# Interface substitutions in a minibinder against ribose 5-phosphate isomerase B

The target is bacterial ribose 5-phosphate isomerase B.

Target sequence: MRIALGADHRGLSAAQAVVGHLRADGHEVSILGDASGSPCDYPDSAYMVASAVAEGVADRGILICGTGIGMCIAANKVRGVRAALAQDELSAQLSRTHNDANVLCLSADLLGHALVKRIVEVWFRTDFEGGRHARRLEKIRLIEEGRDPSQRNGSASFSDLESGRVDAKPPSAAPKASENRTTPRG

Starting minibinder: QRRRTRRQREVEAFAEAFQLIRRGSSSPEALARNARRLARKLGISLRTARRYMRIWERMKRRRR

Predicted complex (target, then binder):
């Protein structure tokens, strides 16, 4: 798949290992932003990668910096991005199965390269489970739109009314990719 | 090292379009010129390059 990768100077070594691993697995990895090894503003790299994912230019994003926290925060400000900070294989797996995360954030300072490679492997092989998780992602989309997510339980929205879809408990808006489509139950 | 694929060039073009929008005029003529430059530089379709320029221009307007 098409992967956009960004890192700051702390993440460069881990980024090289991840790029090599993913390309060996047949992925098309593009390094975005200013990963030159100079101190760089992590929000700029996060914005570029997150925007590429949100606009469907890339299928997934990876962000690597010191702790990964700041890039994760910044990426999540981009509508349609679900960035997850993964510290182990379990959190990587759950970010996919439960949250349909489309951007993976990694800590170069806290994680050794072997663990980073295992996290990346799990994250890319794990599918979204849909079902009740898809409904909760719809609530997250409402938050992105500046709407109260608890009002989804009331079913109607202006978009639903205009489309002629009005029911007591509509699913959350389908993920933008729609690959796992919001299933009736999941 | 590895030769860049068309899809990699498209992702890179998206990033370059951002830089072009930041530095330049957003007039229709400037967008068209920059889209042609982007398409030639990265070997992507003009249609794709135009799409990327318009995405970033739309985002720039909204942040005013």

All structures and binding changes here are computed predictions, not laboratory measurements.

## The C-terminal part of binder helix 1

Step 1 makes Q19L in helix 1, where the glutamine has no assignable contacts because the starting design cannot be placed reliably on the target. The predicted effect is strongly positive, and the substitution is kept. L19 rests against target M48, which suggests that a nonpolar side chain helps anchor the helix on this methionine.

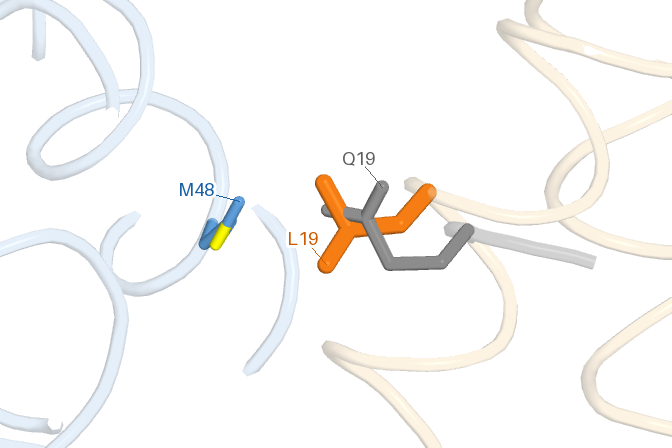
Q19L beside target M48, with the old side chain gray, the new one orange and target residues blue. Here and below, any dashes link polar atoms that lie close in one sampled model; the description keeps to bonds found in a majority of the models.

Step 2, F18M, replaces a ring lying against target Y47 and M48. The variant scores below the best design so far. The methionine keeps M48 but loses Y47, probably because a flexible chain covers the pair less well than a flat ring.

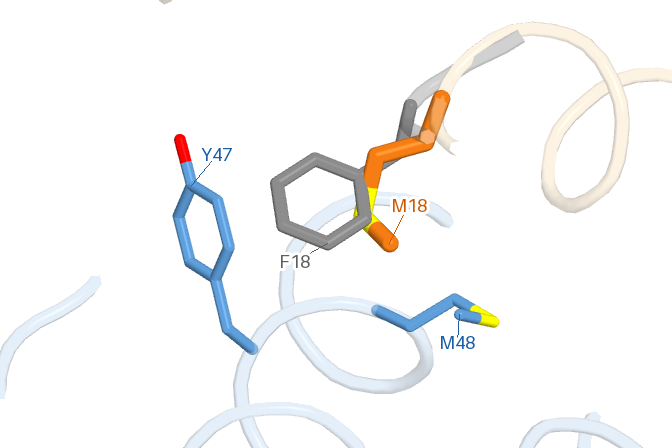
F18M with target Y47 and M48.

Binder F14 sits among target S51, A52, E55 and V57, and step 3 tests F14W. The result is inferior by the score. Tryptophan retains these neighbors and adds hydrogen bonds to target S51 and the M48 backbone, so the contacts do not explain the decline.

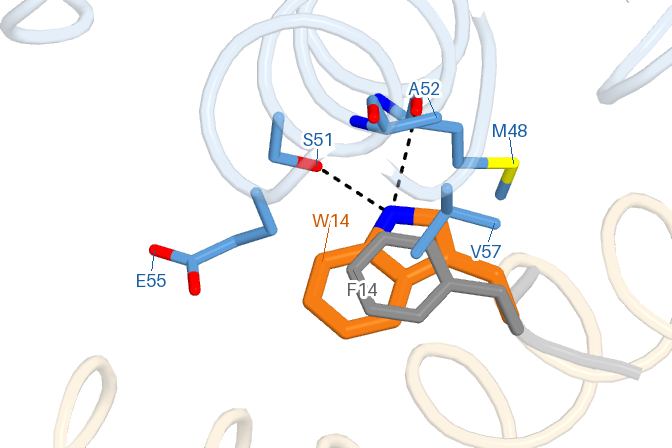
F14W among target M48, S51, A52, E55 and V57.

## The N-terminal and central turns of helix 1

Step 4 introduces R7I. The binder arginine forms salt bridges with target E28 and D59 while lying against the like-charged target R2. The predicted effect is strongly negative. Isoleucine still touches target R2 and E28, but the bridges disappear, and binder Q8 loses its contact with E28 and its hydrogen bond to target S30. A loosened grip on this strand may account for the drop.

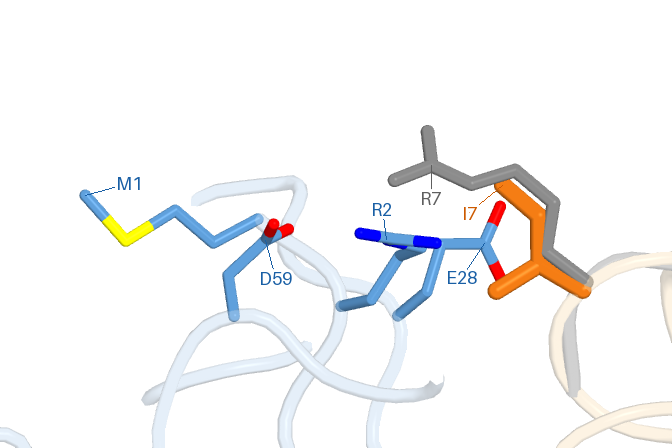
R7I with target M1, R2, E28 and D59.

Step 5, R7Y/R22Y, replaces the same arginine along with binder R22, which forms a salt bridge with target D44. The pair scores about level with the best design so far and is not adopted. Y7 lies across target R2, I3 and E28 through S30, hydrogen bonding to the backbone of I3 and A4, while Y22 only grazes target Y47. Other contacts shift too, and gains may offset the lost salt bridges.

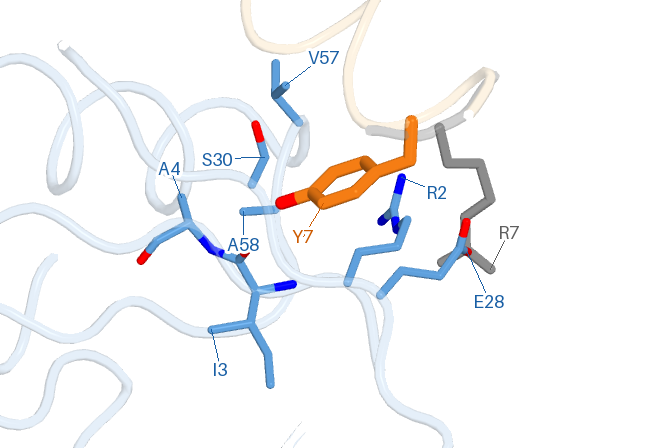
R7Y with target R2, I3, A4, E28, S30, V57 and A58.

In step 6, R7Y/F18Y alters both that arginine and the ring on target Y47 and M48. The predicted effect is roughly neutral, and neither substitution is retained. The binder adopts a different pose, with Y7 against target L12, A15, Q16, V19 and I31, and Y18 lacking a consistent partner. Similar outcomes can thus conceal different interfaces.

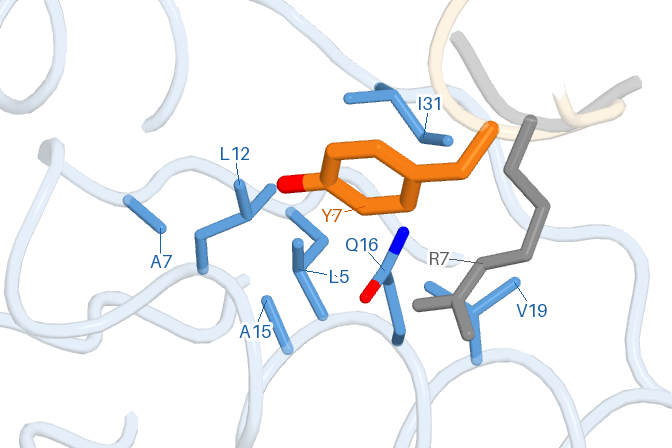
R7Y, with the old binder laid onto the new pose, near target L5, A7, L12, A15, Q16, V19 and I31.

Step 7, V11L, enlarges a residue nestled against target S30, L32 and V57. The variant scores far below the best design so far. It has no dependable placement, perhaps because the longer leucine cannot fit where valine does.

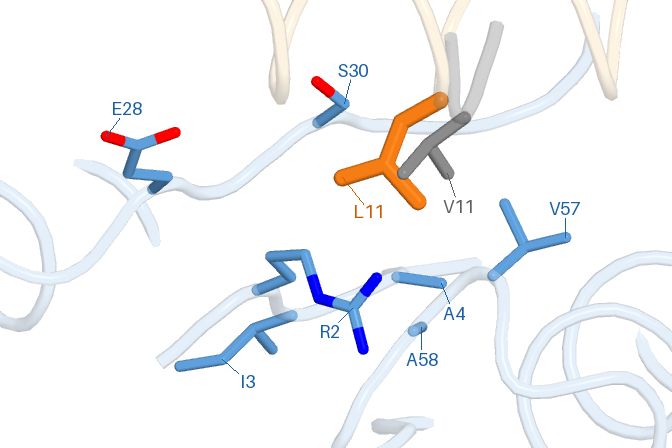
V11L with target R2, I3, A4, E28, S30, V57 and A58.

With R7E, step 8 reverses the charge that pairs with target E28 and D59. The predicted effect is negative. The glutamate touches target R2 but lies near E28, which likely repels it. Since isoleucine costs more, charge alone cannot explain this position.

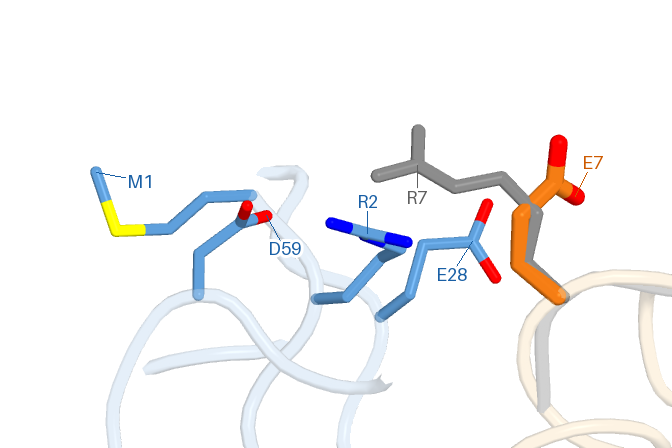
R7E with target M1, R2, E28 and D59.

Step 9 makes E10S at a residue that only brushes target V57. This design is far inferior by the score. No reliable pose emerges, a loss that so marginal a contact does not explain.

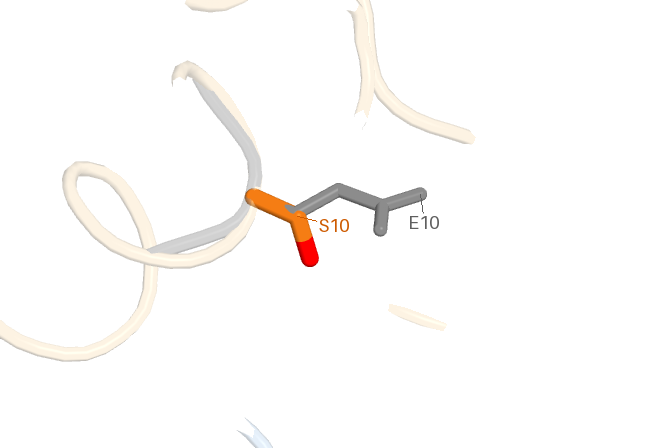
E10S, with no target residue close enough to draw.

Binder A15 lies against target L32 and M48, and step 10 tries A15L. The predicted effect is strongly negative. The binder no longer settles in a clear position, plausibly because the added bulk holds the helix off the surface.

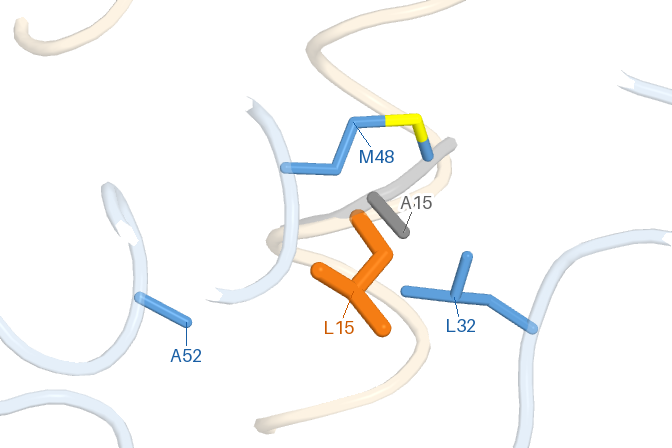
A15L with target L32, M48 and A52.

Step 11, E12N, changes a glutamate in light contact with target S30 and L32. It scores far below the best design so far, which still carries only Q19L. The placement becomes uncertain. The contacts offer little explanation, although asparagine's low helix propensity may contribute.

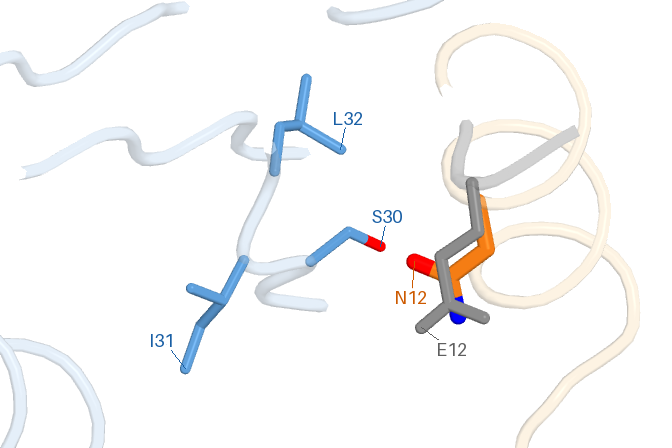
E12N with target S30, I31 and L32.

Step 12 tests Q8E, where the glutamine touches target E28, hydrogen bonds to the V29 backbone and bonds through its own backbone to S30. The variant is superior by the score, and Q8E is carried forward. Glutamate preserves these interactions and also packs against V29. Its charge may suit nearby target R23.

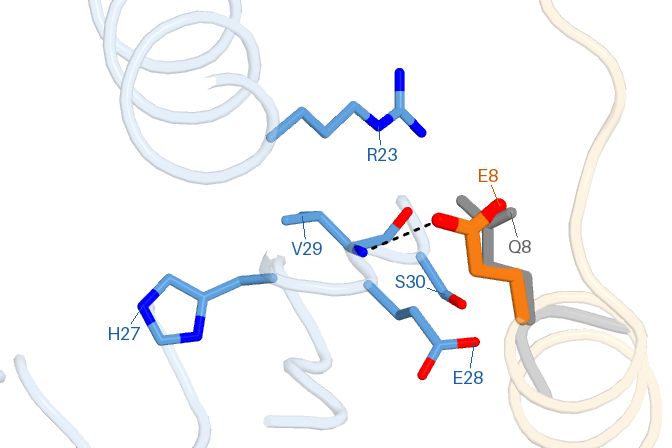
Q8E with target R23, H27, E28, V29 and S30.

## Where binder helices 1 and 3 face the target

Step 13 combines A15G/M59R, changing the alanine on target L32 and M48 and a helix 3 methionine on target Y47. The pair scores above the best design so far, and both are kept. R59 forms a salt bridge with target E55, while G15 scarcely reaches the alanine's partners. Binder E16 gains a hydrogen bond to target S38, and binder V11 loses target L32. The new charge pair or a reseating of helix 1 could be responsible, but neither substitution is tested alone.

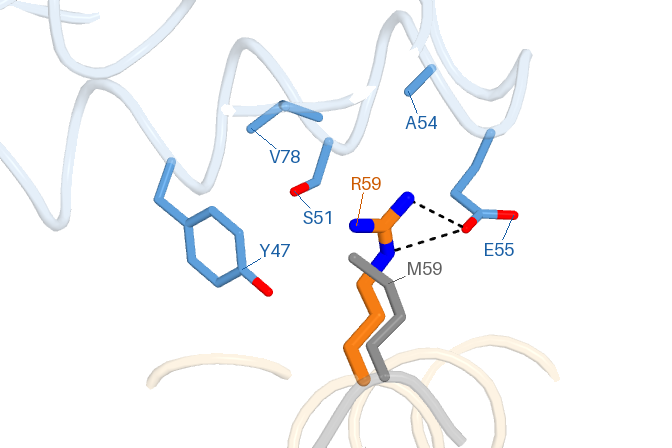
M59R with target Y47, S51, A54, E55 and V78.

Step 14, R7E/F14H, replaces the arginine paired with target E28 and the ring among target S51, A52, E55 and V57. The predicted effect is strongly negative. The complex has no trustworthy arrangement. R7E is already unfavorable alone in step 8, and a smaller, more polar ring may compound the damage.

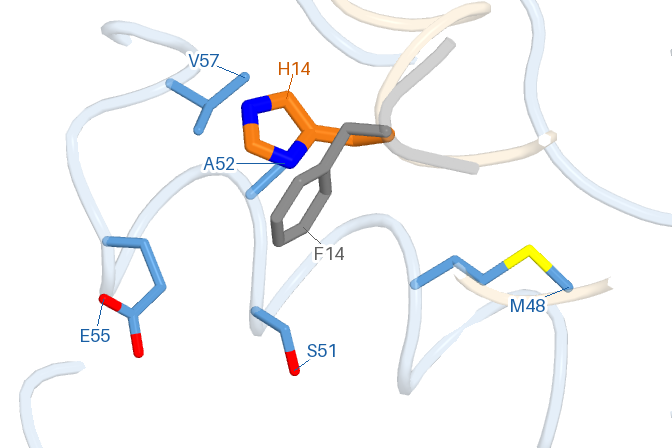
F14H, laid onto the earlier design's pose, with target M48, S51, A52, E55 and V57.

In step 15, W56A removes a helix 3 ring that covers target Y47, M48 and S51. By the score, the variant is far inferior. Alanine makes no lasting contact, and the bond from binder E16 to target S38 is lost. Binder F18 and R59 now reach S51, but apparently cannot replace the tryptophan's broad surface.

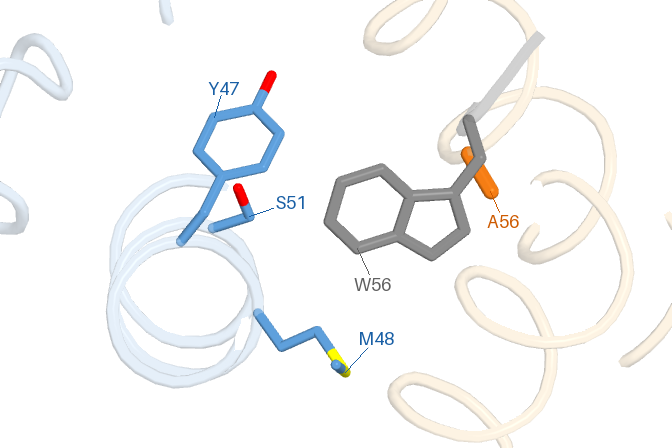
W56A with target Y47, M48 and S51.

## The interface as a whole

The best design overall carries Q8E/A15G/Q19L/M59R and scores far above the start.

Final sequence: QRRRTRREREVEAFGEAFLLIRRGSSSPEALARNARRLARKLGISLRTARRYMRIWERRKRRRR

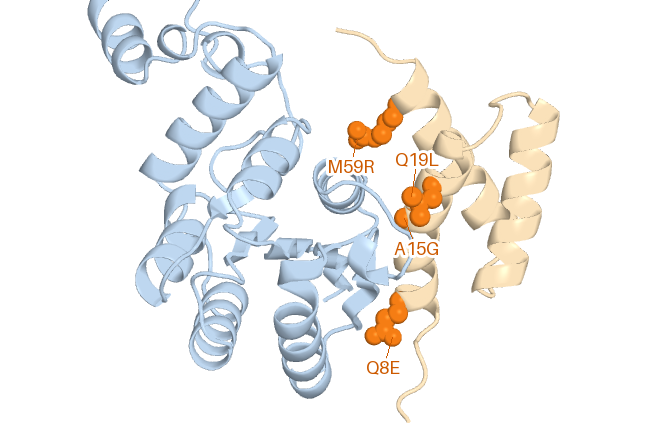
The final complex, with the target pale blue, the binder pale orange and side chains that differ from the start as orange spheres.

The predictions favor nonpolar cover over the target's surface from Y47 to V57, supplied by binder leucine at 19, phenylalanines at 14 and 18, and tryptophan at 56. Around this core they favor complementary charges, with binder R7, E8, R22 and R59 pairing with target E28, R23, D44 and E55, respectively, although R7 and R22 can jointly become tyrosines with little change. They also favor keeping binder positions 11 and 15 compact and retaining the glutamates at 10 and 12. The changes to avoid are added bulk at 11, 14 or 15, loss of the ring at 18 or 56, and isoleucine or glutamate at 7.